Minibinder variants against a Streptomyces OmpR/PhoB-type domain protein

The target is an OmpR/PhoB-type domain-containing protein from Streptomyces, and the sequence here may be one domain of it.

Target sequence: MRFAVLGTVRAWRAGTELHTGPPQQQALLAVLLASAGLPMPLHEMVSLLWGGSAPPTAANVIRRHIGSVRRMIEPGLPRMAPGQWLLGDGGGYRIDVDARSLDLLHFRELYAQARGARDTGHPERAVDRYAEALQLLEF

Starting binder sequence: SEEEEAEKQEMIREIKAKISYAQRSIARLEARAKSGKGLSGDEMEMILVNIAIVKGALEVAQEFLRVVKAL

In silico complex, binder last:
Amino acid sequence: MRFAVLGTVRAWRAGTELHTGPPQQQALLAVLLASAGLPMPLHEMVSLLWGGSAPPTAANVIRRHIGSVRRMIEPGLPRMAPGQWLLGDGGGYRIDVDARSLDLLHFRELYAQARGARDTGHPERAVDRYAEALQLLEF
Amino acid sequence: SEEEEAEKQEMIREIKAKISYAQRSIARLEARAKSGKGLSGDEMEMILVNIAIVKGALEVAQEFLRVVKAL
Repeated sequence: MRFAVLGTVRAWRAGTELHTGPPQQQALLAVLLASAGLPMPLHEMVSLLWGGSAPPTAANVIRRHIGSVRRMIEPGLPRMAPGQWLLGDGGGYRIDVDARSLDLLHFRELYAQARGARDTGHPERAVDRYAEALQLLEF
Repeated sequence: SEEEEAEKQEMIREIKAKISYAQRSIARLEARAKSGKGLSGDEMEMILVNIAIVKGALEVAQEFLRVVKAL
């Protein structure tokens, strides 16, 4: 699985781009990806999507979108199964991503490597890492 | 060498283009967020996430430009 947020929110399985769903599902996915693998509590997801205007069914709407994202990521996943990517965590959810699966984390890793190379007196290596980081930007 | 200087100037040009594009994108997104016209809560959140991401990328590009110019 690969995900992108440096631009529009996108996902691929084995090189094939996936449909990320309707706008509210896309927003939920983007928020989870922007949290970069950290858990997001359900109440924070409600607050982010509706602010102070959440309907009584907000938690159920989020759970429905979570299920839809899980089945998008892992086709054939049983309805109640969490799968390997979008995990329940402490009354909320997280996406189990790293620098190999998320462009934001790959970008941050390259930036850290560029700064490290600069700080240790390797400016040519720093330039290479910065250049790779900027190539990830889809602007 | 002349080849190295040409590559450096091409890199500077590419970095500046990315910076300019990021600045324009931030301005458009911020203007849309301030207007609030026709925005649902989920649309607003997508805009705010995009602003945060592009601002981070802009800072990295500006740092890269400074490093390349110092070579």

The site is mostly helical. It runs from a patch around target P23, Q24, A27 and L48, past loop residues V5 and L6, to a nonpolar and aromatic surface of F107, Y111, V127, Y130 and L134, bordered by R115 and R118. The 71-residue minibinder meets it mainly through its second helix.

All structures and binding changes described here are predictions, not measurements. Each variant is made from, and compared with, the best design so far, called the parent sequence.

Variant 1. The edit is F64V, in helix 2, where the phenylalanine rests against target V127, Y130, A131 and L134. In predicted binding, the variant underperforms the parent sequence. It cannot be placed reliably on the target. A short, branched valine probably leaves too much of this surface uncovered.

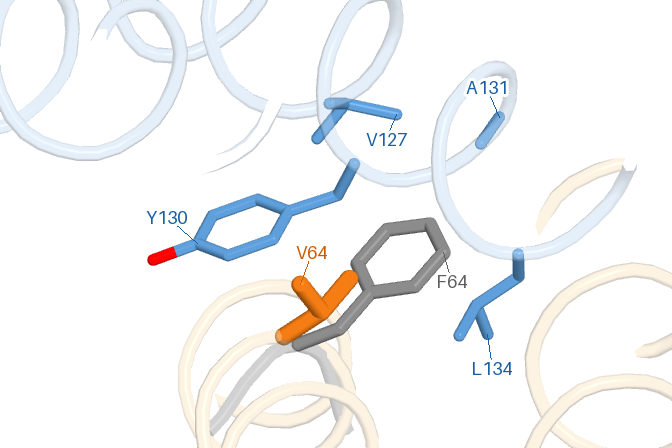
F64V laid onto the parent pose by target V127, Y130, A131 and L134, with the old side chain gray, the new one orange and target residues blue. Dashes in these pictures mark polar contacts in a single prediction; a bond that most other predictions lack is treated as absent in the text.

Variant 2. V67H replaces a helix 2 valine that touches target R118 and Y130. The variant is predicted to associate about as readily as the parent sequence, which stays. H67 hydrogen-bonds to target Y111 and the pose shifts. Binder E4 and M11 gain contacts while D42 and E45 lose theirs, so the changes may cancel.

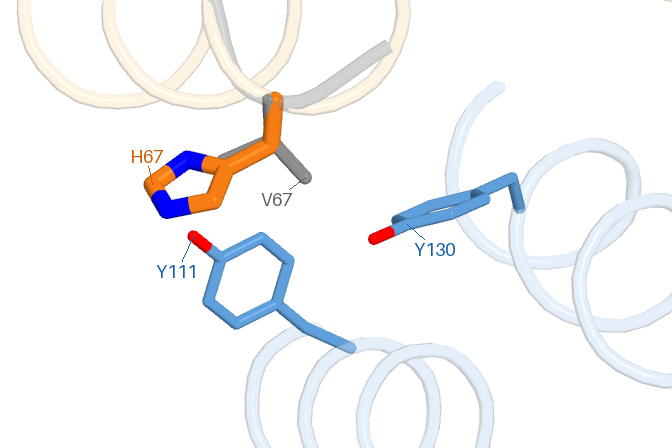
V67H near target Y111 and Y130, with the old binder laid onto the new pose.

Variant 3. V68M lengthens a helix 2 residue that only grazes target V127. Modelled binding is essentially preserved, and the edit is not kept. M68 settles against V127 while binder M11 loses its contact there, which suggests that one nonpolar side chain simply stands in for another.

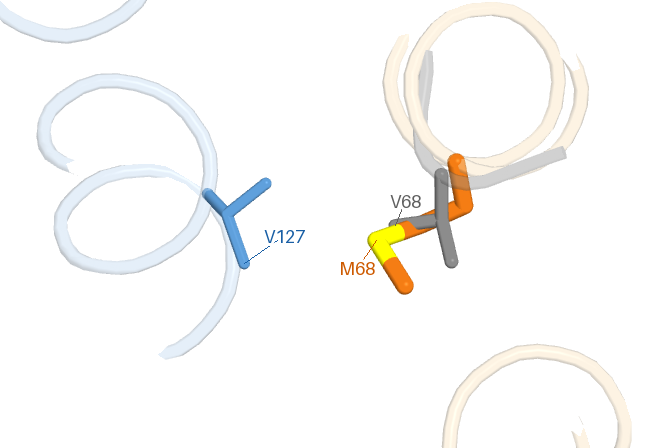
V68M beside target V127.

Variant 4. E63M replaces a helix 2 glutamate that hydrogen-bonds to target Y111 and Y130 and forms salt bridges with R115 and R118. The computed verdict is detrimental. No dependable pose emerges. Methionine has similar reach but no carboxylate, so it probably cannot satisfy the tyrosine hydroxyls or the arginines.

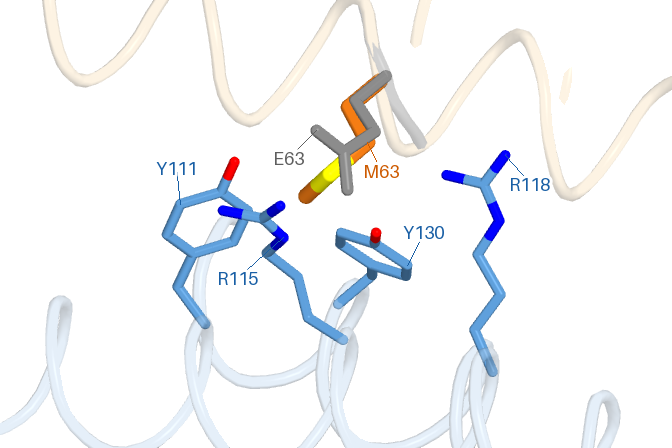
E63M laid onto the parent pose, with target Y111, R115, R118 and Y130.

Variant 5. D42A trims a helix 2 aspartate lying against target Q24. Predicted affinity rises sharply relative to the parent sequence. A42 touches both P23 and Q24 of the target. Alanine likely avoids the cost of partly burying an unpaired charge, and it also favors a helix. D42A is carried forward.

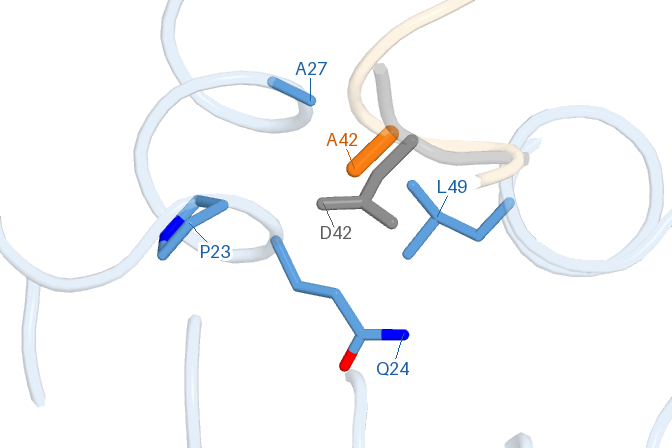
D42A with target P23, Q24, A27 and L49.

Variant 6. V60Y enlarges a helix 2 valine seated among target F107, Y111, Y130 and L134. Predicted binding falls far short of the parent sequence's. Y60 keeps those neighbors, reaches target A133 and hydrogen-bonds to the Y130 backbone. Binder A61 loses target L134, while binder K18 gains a hydrogen bond to the target L137 backbone. These contacts do not explain the drop, though the ring may crowd a space suited to valine.

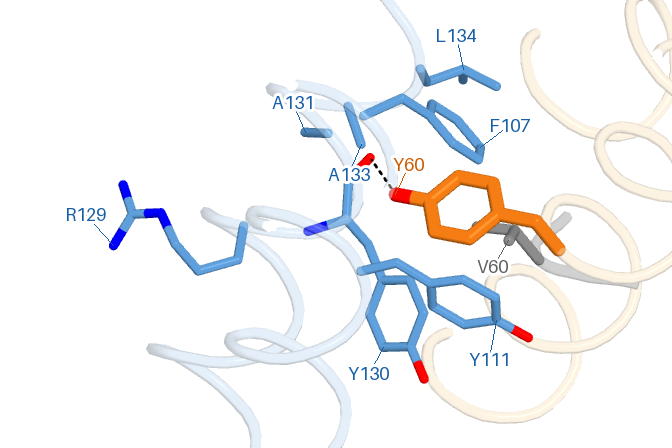
V60Y among target F107, Y111, Y130, A133 and L134.

Variant 7. K18A and E63M come together. K18, in helix 1, leans on target F139, and E63 engages the target's tyrosine and arginine cluster. The variant is expected to associate far less readily than the parent sequence. Its placement is uncertain. Loss of the carboxylate is a likely cause, and the effect of K18A is not isolated.

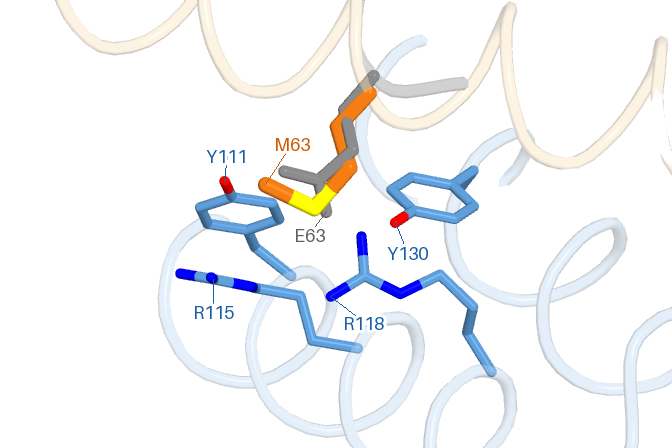
E63M in the double variant, laid onto the parent pose by target Y111, R115, R118 and Y130.

Variant 8. A22K changes a helix 1 alanine touching target F139, and E63Y replaces the glutamate bonded to target Y111, Y130 and R118. Modelled binding is greatly diminished. There is no reliable pose to inspect. Tyrosine can hydrogen-bond but is bulky and uncharged, probably a poor substitute here, although K22 may also contribute.

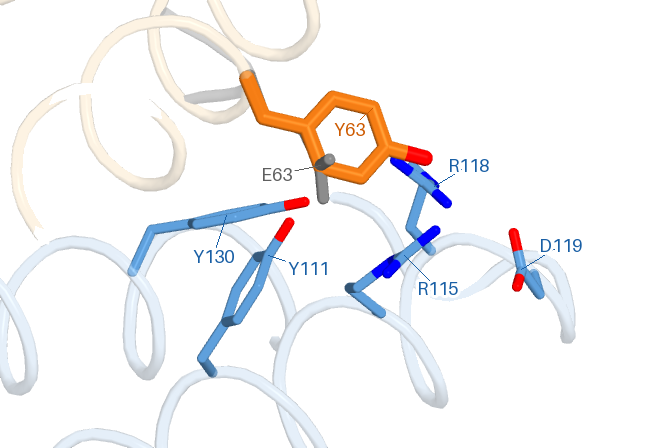
E63Y laid onto the parent pose, with target Y111, R115, R118, D119 and Y130.

Variant 9. E63D shortens that same glutamate by one carbon. The computed verdict is roughly neutral, and the parent sequence stays. D63 retains the salt bridge to target R118 and the hydrogen bond to Y130, while binder E59 takes over the bond to target Y111. Charge appears to matter more than exact length.

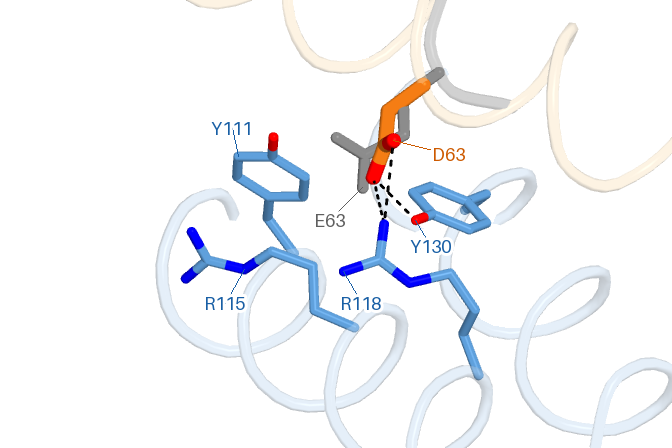
E63D with target Y111, R115, R118 and Y130.

Variant 10. E63M is made alone on the parent sequence carrying A42, removing the acid that pairs with target R118. Predicted affinity falls steeply. Again no trustworthy pose results. This edit alone can therefore produce a loss like that in variant 7, probably by breaking up the polar network.

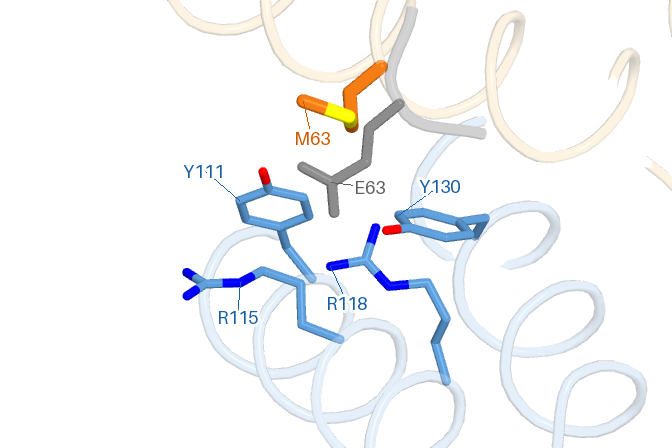
E63M with target Y111, R115, R118 and Y130.

Variant 11. E45V replaces a helix 2 glutamate lying against target V31 and L48. In predicted binding, the variant outperforms the parent sequence. V45 contacts target A27 and L48. These neighbors offer a carboxylate no charged partner, so a compact nonpolar side chain plausibly suits them better. E45V is carried forward with D42A.

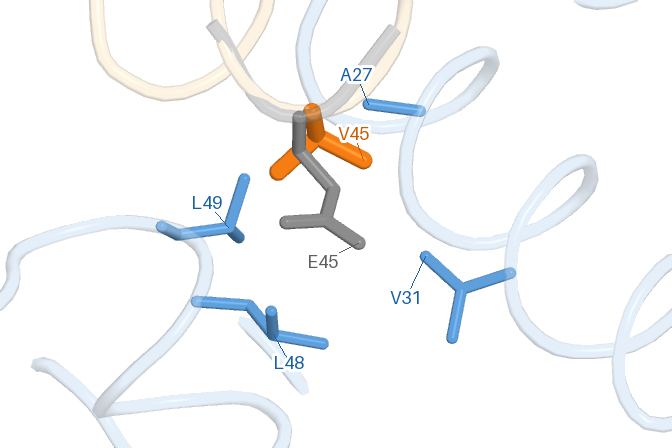
E45V with target A27, V31, L48 and L49.

Variant 12. A42L enlarges the alanine next to target P23 and Q24, while E63L replaces the acid facing target Y111, R115, R118 and Y130. The variant is predicted to associate much less readily than the parent sequence. Its pose is unresolved. The result fits the other uncharged replacements at binder position 63, so it says little about leucine at 42.

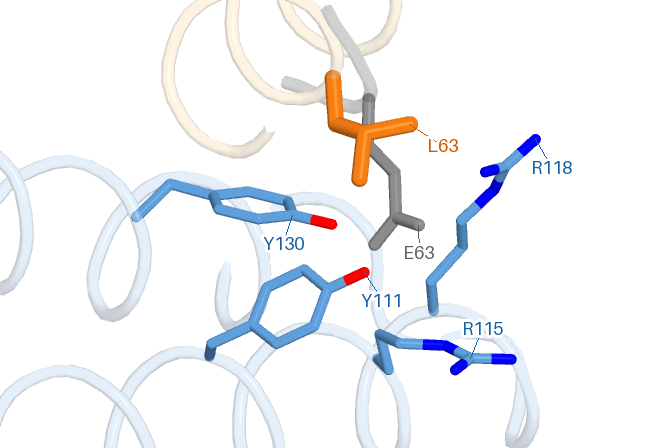
E63L with target Y111, R115, R118 and Y130.

Variant 13. Y21F removes the hydroxyl from a helix 1 tyrosine resting on target F139. Computed binding is about preserved, and the edit is not kept. F21 makes the same contact, which suggests that the ring provides it and the hydroxyl adds little.

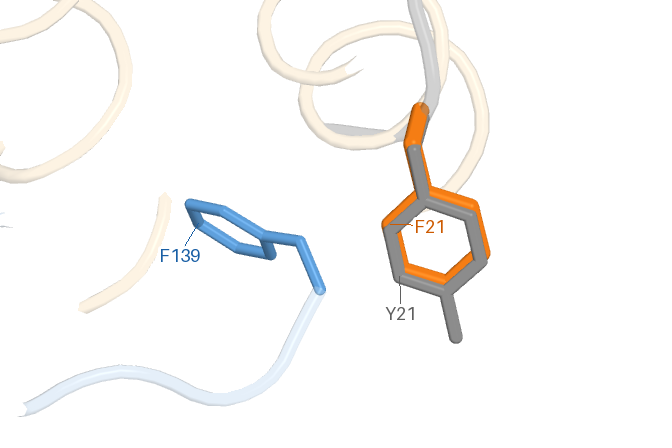
Y21F beside target F139.

Variant 14. M11W and F64L are combined. M11, in helix 1, touches target V127, and F64 covers target V127, Y130, A131 and L134. The predicted effect is inconsequential, so the parent sequence stays. W11 still meets V127, whereas L64 holds only V127 and Y130. Binder V60 gains target Y130, and binder V67 trades Y130 for target P23 and V127. This repacking, or the larger W11, may offset the lost ring.

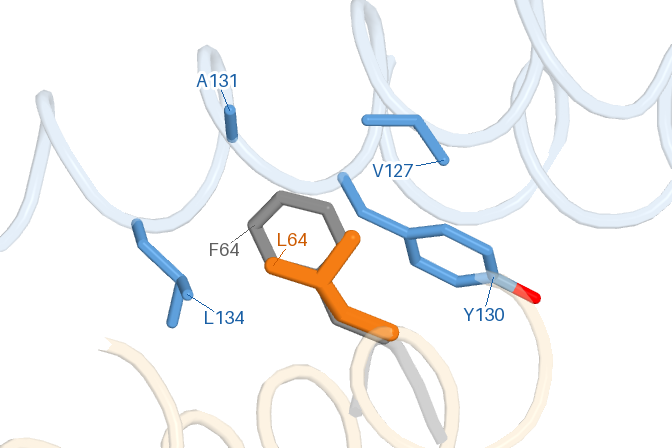
F64L with target V127, Y130, A131 and L134.

Variant 15. A22Y replaces the helix 1 alanine against target F139, and N50R replaces a helix 2 asparagine that just brushes target G7. Predicted affinity rises relative to the parent sequence. R50 hydrogen-bonds to the backbone of target L6, while Y22 only skims target L134 and L137. Binder K18 gains a salt bridge with target E138, and binder K18, Y21 and A57 all lose target F139. The new polar contacts may explain the gain, but neither edit can be credited alone. Both are carried forward.

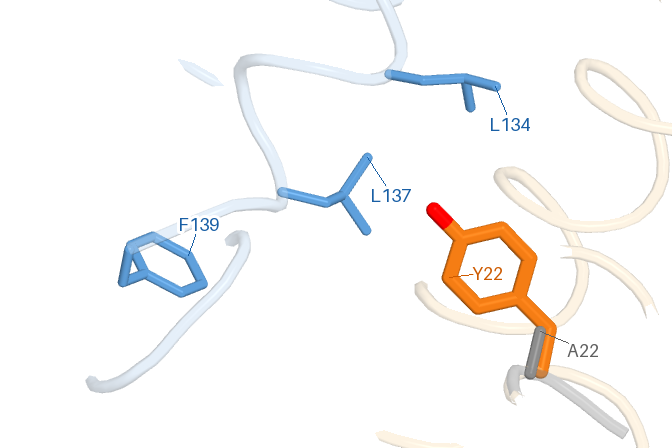
A22Y with target L134, L137 and F139.

Variant 16. A17K alters a helix 1 position with no lasting target contact, and F64M replaces the ring over target V127, Y130, A131 and L134. Modelled binding roughly parallels that of the parent sequence, and neither edit is kept. K17 also finds no steady partner. M64 retains Y130 and A131, while binder V60 and V67 add contacts nearby, perhaps making up the difference.

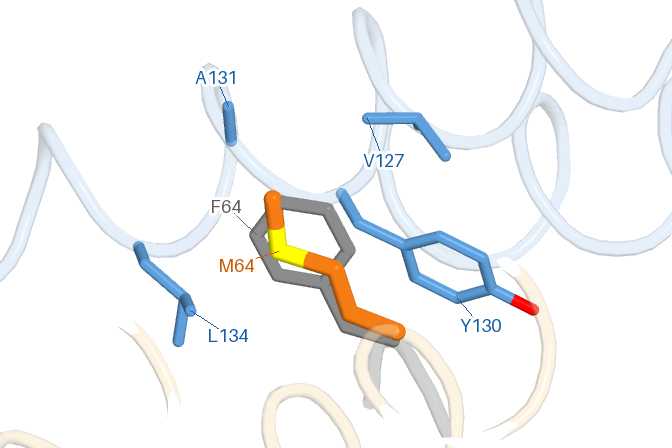
F64M with target V127, Y130, A131 and L134.

Variant 17. E63D is made on the current parent sequence, where the glutamate pairs with both target R115 and R118. The variant is expected to associate about as readily, and E63 stays. D63 keeps the R118 salt bridge and the hydrogen bond to target Y130, but loses its bonds to R115 and Y111. The retained pair may be the more important part of this network.

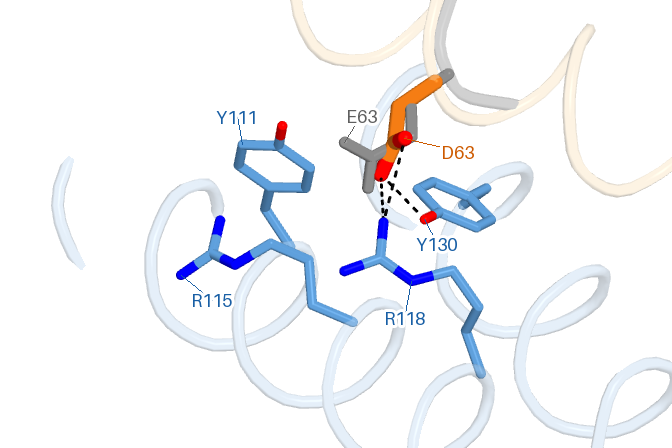
E63D beside target Y111, R115, R118 and Y130.

Variant 18. F64H puts a smaller, more polar ring where phenylalanine meets target V127, Y130, A131 and L134. Predicted binding is approximately preserved, and F64 stays. H64 keeps all but L134, while binder V67 and V68 gain contact with target V127, and V67 also with target P23. Histidine, leucine and methionine all reach farther than valine, which may explain their tolerance, though valine is tested only on the starting sequence.

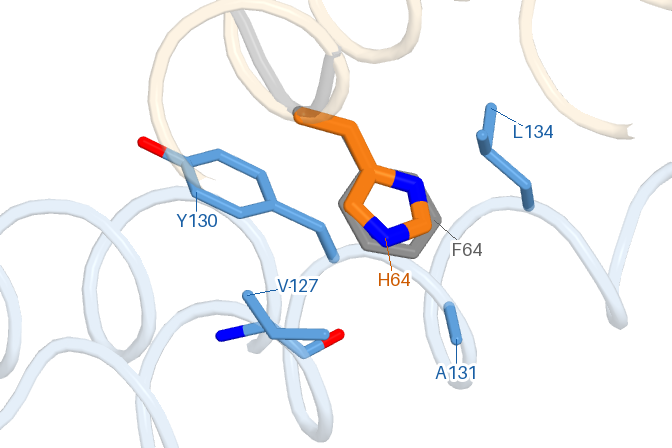
F64H with target V127, Y130, A131 and L134.

The best design overall is variant 15, carrying A22Y, D42A, E45V and N50R. Its predicted binding is far better than that of the start, and its interface is modelled with confidence.

Final binder sequence: SEEEEAEKQEMIREIKAKISYYQRSIARLEARAKSGKGLSGAEMVMILVRIAIVKGALEVAQEFLRVVKAL

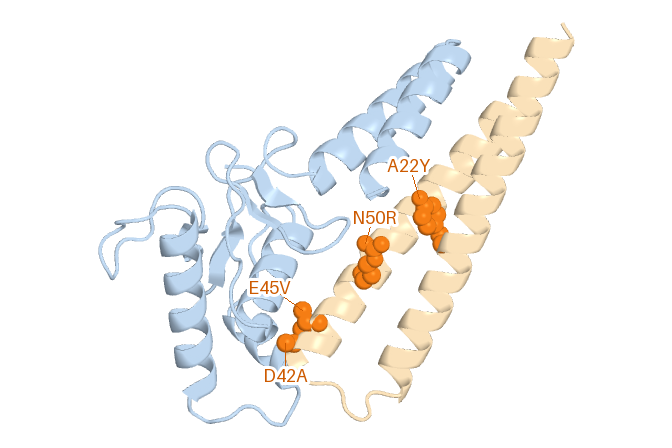
The whole final complex, with the target pale blue, the binder pale orange and side chains that differ from the start as orange spheres.

The predictions favor a largely nonpolar helix 2 face with an acid at binder position 63. Either glutamate or aspartate serves there, meeting target R118 and Y130. Toward the other end of the helix, they favor small nonpolar residues over acids: alanine at 42 against target P23 and Q24, and valine at 45 against target A27, L48 and L49. Binder M46, V49, I53 and A57 supply the nonpolar contacts in between, though alternatives there are untested.

Binder position 60 favors valine over tyrosine, while position 64 appears to need enough reach to meet target Y130, as phenylalanine has. R50 and Y22 are favored as a pair, alongside a salt bridge from binder K18 to target E138. The edits tried at binder positions 11, 17, 21, 67 and 68 bring little predicted change. The changes to avoid are removing the negative charge at 63, placing a bulky ring at 60, shrinking 64 to valine, and putting unpaired acids at 42 or 45.